# Nanobody substitutions against a tick fatty acyl-CoA reductase

This site asks a binder to cover greasy side chains while accommodating the charges around them. Valines, leucines and a tyrosine lie among arginines, lysines and carboxylates, so a residue that suits one neighbour may bury or repel another. The target is the putative fatty acyl-CoA reductase CG5065 from Ixodes scapularis, possibly a single domain of it, and the binder is a nanobody. All structures and changes in binding described here are computed, and none is measured.

Target sequence: MAGEIDMLILQAVPRNVKYSKVQRFYQDEVIFITGATGFLGKALLEKLLRSCPGIERIYLLIRPKRDFSPTRRLELLLRSACFERLRQECPSSLNKLVVVDGDIREEKLGLKSGDYERLASDVSMVFHTAADVRFNQSLRNAVKINMEGTKHVLDLCHHIKKMKAVVHVSTAFAHSDLDALEERVYPSTVKPDDIISLTK

Starting nanobody: QVQLQESGGGLVQSGGSLRLSCAASRNILFFKIMGWYRQAPGNQRELVASIGRLDSTNYVDSVKGRFTISRDIAENTVYLQMNSLNPEDTAVYYCKGEERFRGKDYDYWGKGTQVTVSS

Predicted structure:
């Protein structure tokens, strides 16, 4: 887990960059994360906030769930054991988090137009993590949701004015359905469409 | 353009309660902090209470235990519940939204609402 999260953070940075330059790579950057409430997403979020203190802001796509608003869902997440170290050592870092109410299954991520435009203007890095597979979902349905969500995230990436990096984190599916999935580092000169073509 | 509109002020007897509302014209989660300030005649405007993105709250000592700041994200509204009011709470109350983004600070103020506490 920790090694995998470190690799995700390093994946956005050009190869052979020293760790101190990794923190500089993230300095003053605005990040958009999908799937932050999921298993990998929450570990990624915690590590980014703790290891890259120069990050300006992290936007979190969180949909409401049952009776829980997106803000309430974030509050519950941040109270969990995963964030205990961050709460005690760097509580002010949590002020960098901004929830945007949306849903990766919807066109334009289900965001209000003002929120969508704000993301397109502010964001320079995107971490798209796959939706968690739950015991009440079929594998086929989980694959469909992740593919549609990826399309919607990449549509946003096409509208992002200062794109610097896109990291796509997907869960491994049964290999009978897909080849092994790869996490890729995409430099700022690579367009999102090119990235998707390489992974499909 | 950001607009903040206060309401809920008025005249109340000592020991009474009022609830102030501040309606914002945009998503209040984009503010780093929102707060209530007050200004009595002849005095400088002072912070009363503030609330951050994760519902972290701060209060000036004179209102602790009597005032509660809260918000409703869906309604883009911040509230100040004021209990056990005394005449020293008499002031114009202003809503403020603060955004810090890429090294720049952006401050937005409402027009204010009068609170008068009679003895």
């Amino acid at each position: 887990m920790a090694g995998e999260i470190d690799m995700l953070i390093l994946q956005a940075v050009p190869r052979n960059v020293k760790y101190s330059k990794v923190q500089r790579f993230y300095q003053d950057e605005v990040i958009f994360i999908t799937g932050a409430t999921g298993f990998l997403g929450k570990a990624l979020l915690e590590k980014l906030l703790r290891s890259c203190p120069g990050i300006e802001r992290i936007y979190l796509l969180i949909r409401p769930k049952r009776d829980f608003s997106p803000t309430r869902r974030l509050e519950l997440l941040l109270r969990s054991a995963c964030f205990e170290r961050l709460r005690q050592e760097c509580p002010s870092s949590l002020n960098k988090l901004v929830v945007v109410d949306g849903d990766i299954r919807e066109e334009k991520l289900g965001l209000k137009s003002g929120d969508y435009e704000r993301l397109a203007s502010d964001v320079s890095m995107v971490f798209h993590t796959a939706a968690d597979v739950r015991f009440n979902q079929s594998l086929r349905n989980a694959v469909k949701i992740n593919m549609e969500g990826t399309k919607h995230v990449l549509d946003l990436c096409h509208h992002i004015k200062k794109m610097k990096a896109v990291v796509h984190v997907s869960t491994a599916f049964a290999h009978s359905d897909l080849d092994a999935l790869e996490e890729r580092v995409y430099p700022s000169t690579v367009k999102p469409d090119d990235i998707i073509s390489l992974t499909k | 353009q950001v607009q903040l509109q206060e309401s809920g002020g008025g005249l109340v007897q000592s020991g009474g309660s009022l609830r102030l509302s501040c309606a914002a014209s945009r998503n209040i989660l984009f503010f780093k902090i929102m707060g209530w300030y007050r200004q009595a005649p002849g005095n400088q405007r002072e912070l009363v209470a503030s609330i951050g993105r994760l519902d972290s709250t701060n209060y000036v000592d004179s209102v602790k235990g009597r005032f509660t700041i809260s918000r409703d994200i869906a309604e883009n509204t911040v509230y100040l519940q004021m209990n056990s009011l005394n005449p020293e709470d008499t002031a114009v109350y202003y809503c403020k939204g603060e955004e810090r983004f890429r090294g720049k600070d952006y401050d937005y103020w409402g027009k204010g609402t009068q609170v008068t506490v009679s003895s």

Numbering runs sequentially along each chain and follows no antibody scheme. In the starting model, the nanobody's CDR1 lies against target Y59, V98, V99, D115 and R118. CDR2 reaches target L74, L78, L94 and N95, while CDR3 meets target V30, E56, R57, R118 and D122. Each candidate is built on the running best and compared with it.

## G52M

For this binder, G52M is predicted to help binding greatly. Neither glycine nor methionine at this CDR2 position holds a steady contact with the target here. Elsewhere, binder L54 leaves target L74, and the backbone of binder R100 loses its hydrogen bond to target R57. These changes do not explain the gain, though a side chain in place of flexible glycine may steady the loop. G52M enters the running best.

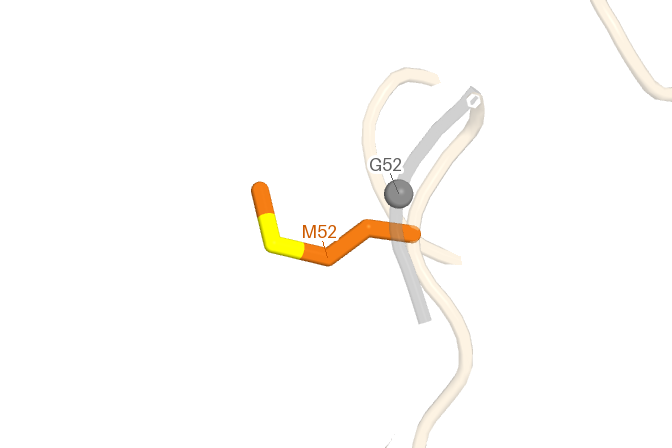
G52M, with no target residue near enough to draw; close-ups show the old side chain in gray, the new one in orange and target residues in blue. In every panel, a dashed line is a polar contact in that particular model; the text goes by what most predictions agree on, which may be fewer bonds.

## F30K

The F30K variant is compared with the running best, and its predicted binding is far worse. Binder F30, in CDR1, rests against target Y59, V98 and R118. With lysine, the complex cannot be modelled reliably. A plausible reading is that a flexible cation cannot replace the ring's nonpolar surface and is unwelcome beside an arginine. F30 stays.

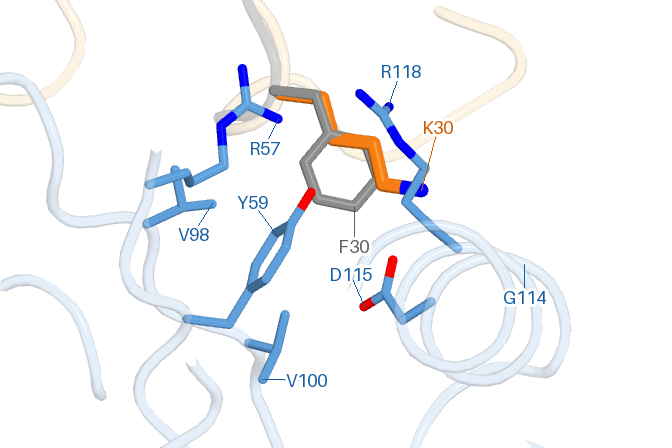
F30K overlaid on the earlier pose, near target Y59, V98, D115 and R118.

## F30N+F101L

Entry for F30N+F101L: relative to the running best, computed binding deteriorates sharply. The pair removes the CDR1 ring and also the CDR3 ring that lies against target V30, E56, R57 and D122. No dependable binding arrangement emerges. Asparagine is small and polar, whereas leucine keeps some hydrophobic bulk, but their effects cannot be separated. Neither is kept.

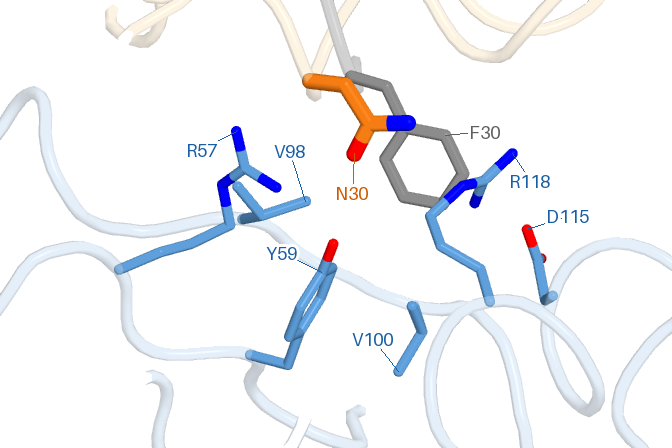
F30N, shown with target R57, Y59, V98 and R118.

## L29P

The L29P variant, set against the running best, is a weaker predicted binder. Binder L29 in CDR1 only grazes target T71, V98 and V99, and proline still grazes the valines.

The larger changes occur elsewhere. Binder E99 loses its salt bridge to target R57, binder F101 leaves target V30, and framework A74 loses a backbone hydrogen bond to target K112. New contacts, including binder R100 with target E56 and R57, apparently do not compensate. Proline's constrained backbone may shift how the whole binder sits. L29 stays.

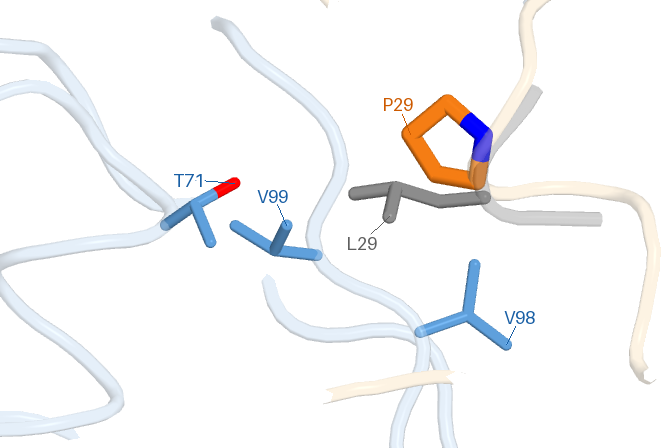
L29P beside target T71, V98 and V99.

## F30R

For this binder, F30R is expected to hinder binding severely. The ring's contacts with target Y59, V98 and R118 give way to an uncertain placement of the binder. Arginine has a flat end that can stack, but like lysine it brings positive charge toward target R118. Stacking ability alone seems insufficient, and F30 stays.

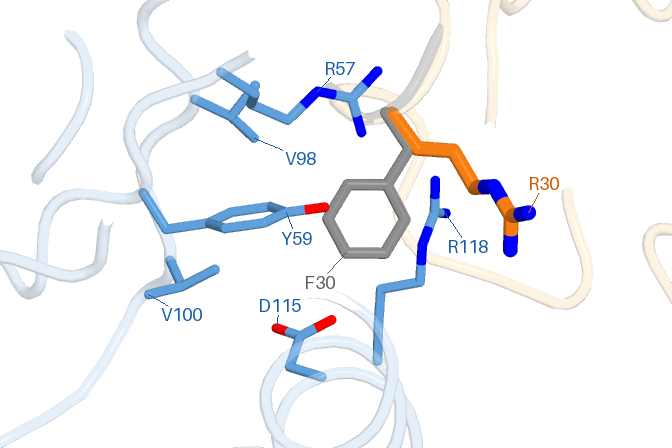
F30R superimposed on the earlier pose, among target R57, Y59, V98 and R118.

## E99D+R102S

Assessed against the running best, E99D+R102S has far worse predicted binding. Both positions are in CDR3. Binder E99 forms salt bridges with target R57 and R118. Binder R102 lies along target E56, bonds to it through its own backbone, and also hydrogen-bonds to the backbone of target D122.

The variant has no trustworthy pose. Aspartate keeps the charge with less reach, and serine gives up both charge and length, so either could be responsible. The pair is dropped.

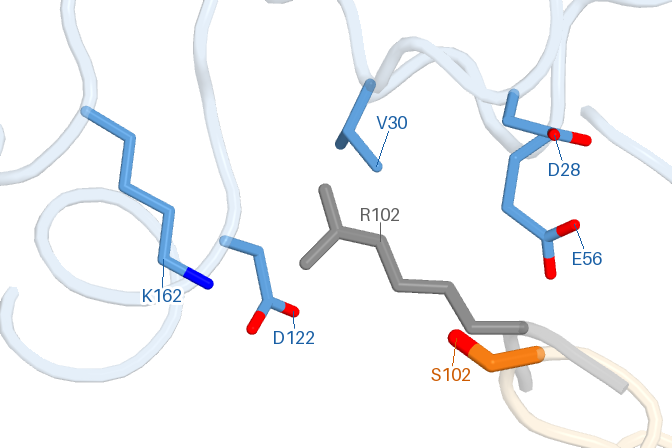
R102S laid over the earlier pose, with target E56, D122 and K162.

## N27F

Entry for N27F: modelled binding falls far below that of the running best. Binder N27 in CDR1 hydrogen-bonds to target D115, and with phenylalanine the model finds no convincing complex. The ring cannot donate that bond and would put nonpolar bulk beside a carboxylate, which probably contributes to the loss. N27 stays.

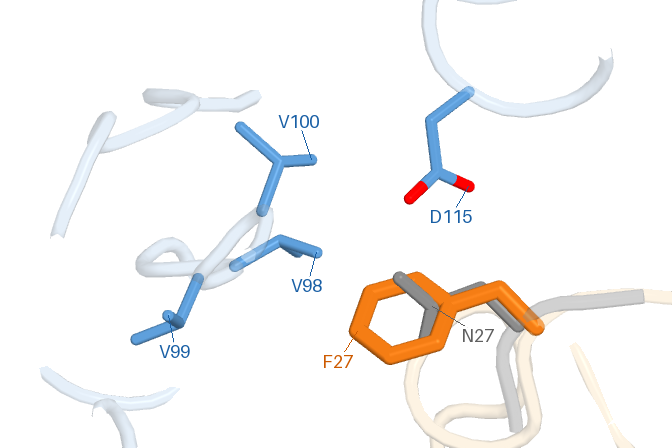
N27F placed on the earlier pose, near target V98, V99, V100 and D115.

## R100M

Set against the running best, R100M is predicted to be a much weaker binder. Binder R100 in CDR3 only brushes target E56 and R57, yet methionine leaves the binding arrangement unresolved. Such light contact does not account for the result. The arginine might support the loop's shape or its charge balance. R100 stays.

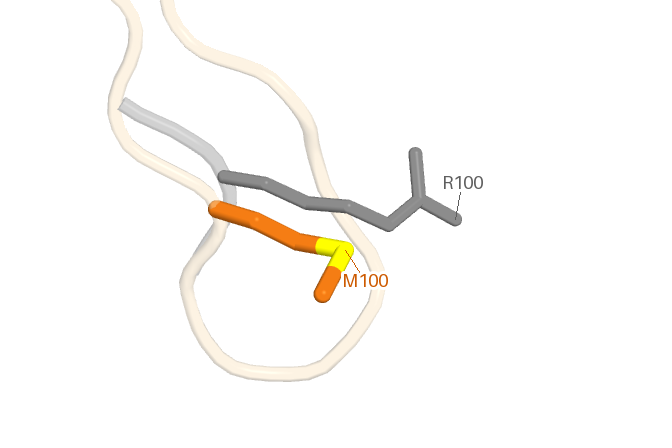
R100M, with no target residue within drawing range.

## K32N+F101I

For this binder, K32N+F101I is predicted to help binding. Binder K32 in CDR1 has no lasting target contact, while asparagine lightly meets target R57. In CDR3, isoleucine keeps the phenylalanine's contacts with target V30, R57 and D122, though not E56.

New hydrogen bonds run from the backbones of binder F30 and G103 to target R57 and E56, respectively. Binder A74 loses its bond to target K112, and binder R102 no longer rests against target E56. Removing a cation near target R57 may help, as may a more compact side chain that lets the backbone approach. Neither substitution is tested alone, and both enter the running best.

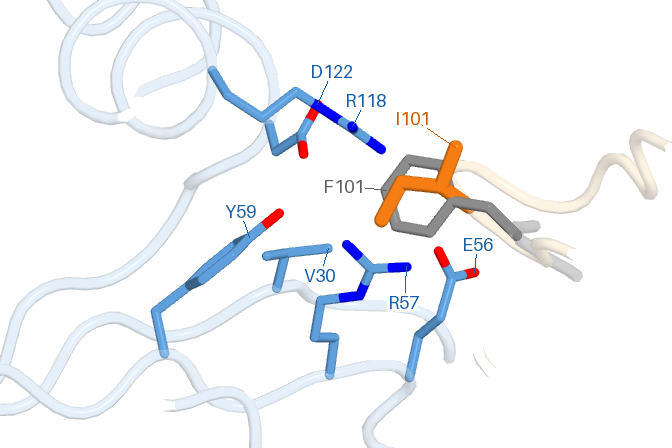
F101I among target V30, E56, R57 and D122.

## D55E

The D55E variant is compared with the running best, and its computed binding is about equivalent. Binder D55 in CDR2 makes no persistent contact. The longer glutamate brings its negative charge near target E75, and binder L54 slips off target L78. Neither change appears costly, perhaps because water screens the charges. D55 stays.

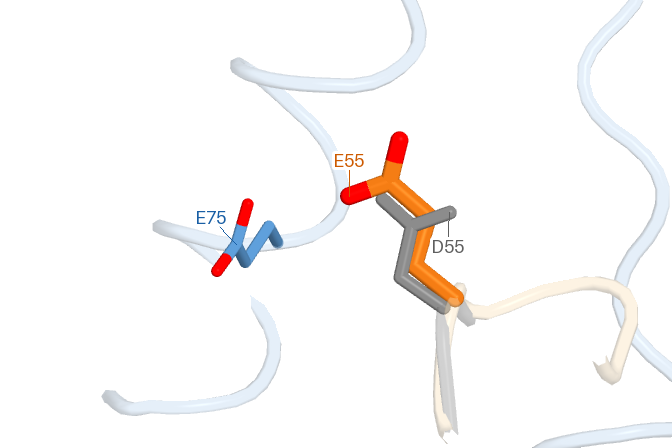
D55E and target E75.

## R53F

Entry for R53F: relative to the running best, predicted binding deteriorates greatly. Binder R53 in CDR2 hydrogen-bonds to the backbone of target N95 and leans on V98, despite sitting near the like charge of target R57. Phenylalanine touches all of these but cannot make the hydrogen bond.

Binder F30 also loses its bond to target R57 and its contact with V98. Gains elsewhere, such as a bond from binder N32 to target R57, do not rescue the candidate. The arginine's hydrogen bond seems worth more than relief from repulsion, so R53 stays.

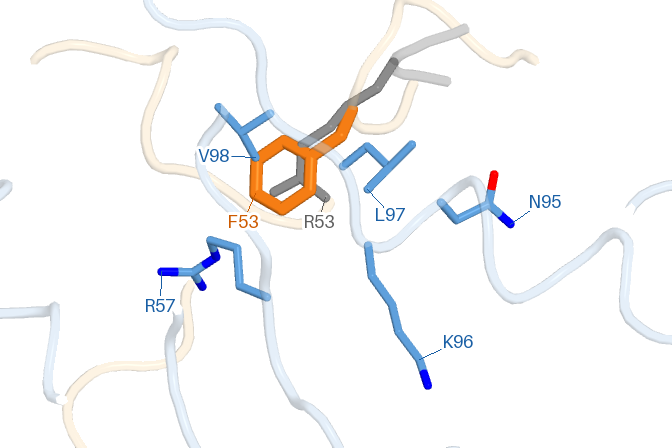
R53F with target R57, N95 and V98.

## F30I

The F30I variant, set against the running best, is a far weaker binder in the prediction. Binder F30 now contacts target Y59, V98, D115 and R118, with its backbone bonded to R57. Isoleucine yields no credible complex. Since it is uncharged and hydrophobic, the result suggests that this position also needs the ring's size or flat shape. F30 stays.

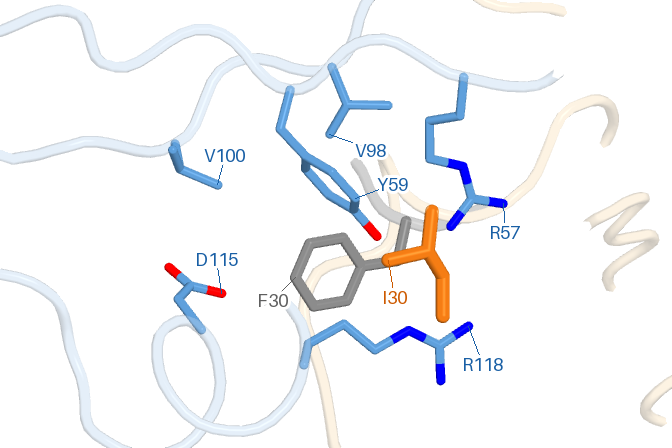
F30I surrounded by target R57, Y59, V98, D115 and R118.

## R26Q

For this binder, R26Q is expected to help binding. Binder R26 in CDR1 holds a positive charge close to target R118. Glutamine is neutral and hydrogen-bonds to that same arginine. With no other contact changing, the exchange of repulsion for a hydrogen bond is the likely explanation. R26Q enters the running best.

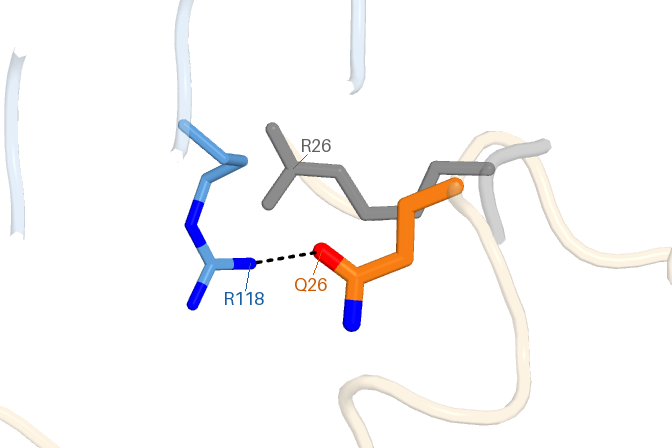
R26Q next to target R118.

## R53V+G103K

Weighed against the running best, R53V+G103K has far worse modelled binding. In CDR2, valine touches target N95 but loses the arginine's hydrogen bond there and its contact with V98. Binder L54 also leaves target L94. In CDR3, lysine keeps the backbone bond to target E56 and adds a salt bridge to target D28, while CDR1 gains contacts with target V99 and V100.

The loss echoes R53F, which removes the same hydrogen bond, although a cost from the lysine cannot be excluded. Neither substitution is kept.

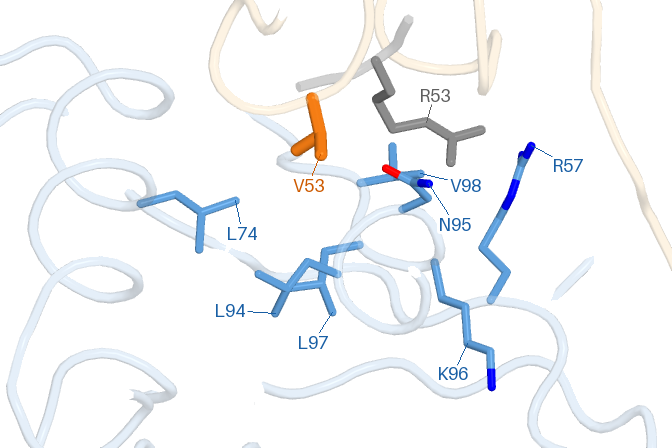
R53V near target R57, L94, N95 and V98.

## R102Q

Entry for R102Q: relative to the running best, computed binding declines. Binder R102 in CDR3 now forms a salt bridge with target D122, close to the like charges of target R118 and K162. Glutamine keeps the backbone bond to target E56 and hydrogen-bonds to K162, but gives up the salt bridge. Unlike binder R26, this arginine has an acidic partner, which probably outweighs the repulsion. R102 stays.

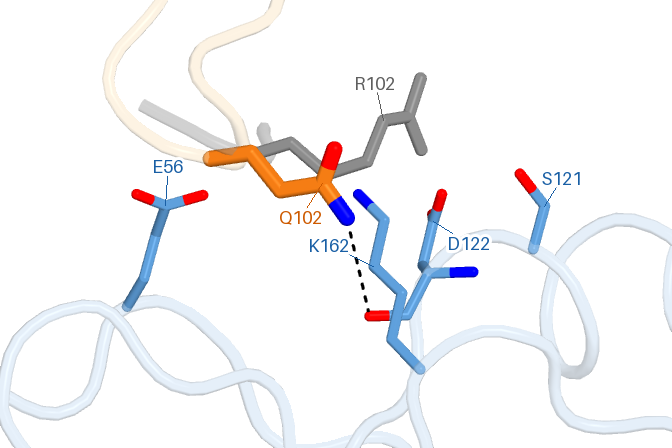
R102Q with target E56, D122 and K162.

## Q26P+F30L

Set against the running best, Q26P+F30L is predicted to be a much weaker binder. Both substitutions are in CDR1. Proline touches target G114 but forfeits the hydrogen bond to R118. Leucine keeps the backbone bond to target R57 and contacts with Y59 and R118, but misses V98 and D115.

In CDR2, binder R53 leaves target V98 and binder L54 moves from target L94 to N95. The result fits the other replacements of F30, though proline may share responsibility. The pair is dropped.

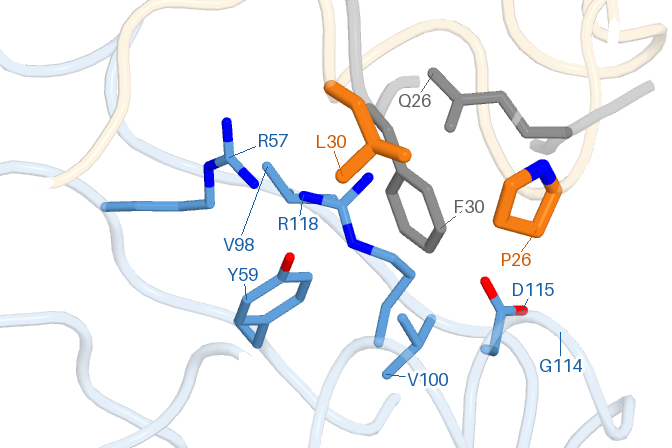
Q26P+F30L with target Y59, V98, G114, D115 and R118.

## L29Y

For this binder, L29Y is predicted to hinder binding. Tyrosine presses against target V98 and V99, which leucine only skims, while framework I73 loses contact with target T71. The contacts give no clear cause. As both proline and tyrosine fare worse, leucine may simply suit the seating of CDR1. L29 stays.

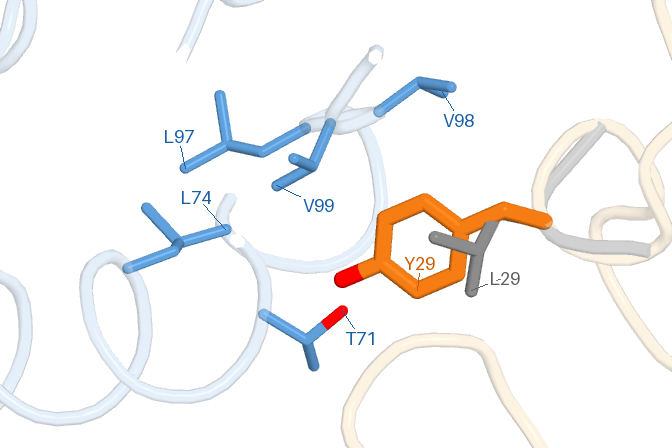
L29Y alongside target T71, V98 and V99.

## The resulting design

The best design overall carries R26Q+K32N+G52M+F101I. Its predicted binding is far better than that of the starting nanobody, and its interface is modelled with confidence. In this model, binder M52 rests against target N95.

Final nanobody: QVQLQESGGGLVQSGGSLRLSCAASQNILFFNIMGWYRQAPGNQRELVASIMRLDSTNYVDSVKGRFTISRDIAENTVYLQMNSLNPEDTAVYYCKGEERIRGKDYDYWGKGTQVTVSS

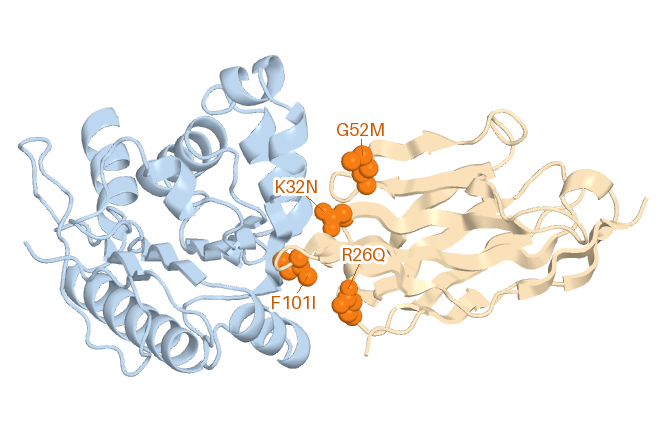
The final complex, with the target in pale blue, the binder in pale orange and side chains that differ from the start as orange spheres.

## What the predictions favor

In CDR1, the predictions favor an aromatic ring at binder position 30, against target Y59, V98 and R118. Every candidate that replaces this phenylalanine fares far worse. Nearby, they favor neutral hydrogen-bonding side chains: binder Q26 for target R118 and binder N27 for target D115.

In CDR2, they favor methionine over glycine at 52, for reasons the contacts leave open, and arginine at 53 to reach the backbone of target N95. Position 55 tolerates either acid.

In CDR3, they favor keeping binder R102 paired with target D122, and binder R100 despite its sparse contacts. Binder E99 bridges target R57 and R118, and binder I101 covers target V30 and comes paired with binder N32, although none of these is tested alone.

The substitutions to avoid are those that remove the ring at binder position 30, put proline or tyrosine at 29, or trade a side-chain hydrogen bond for nonpolar bulk. Positive charge needs judging case by case: removing the unpartnered arginine at 26 improves predicted binding, while removing those at 53, 100 or 102 weakens it.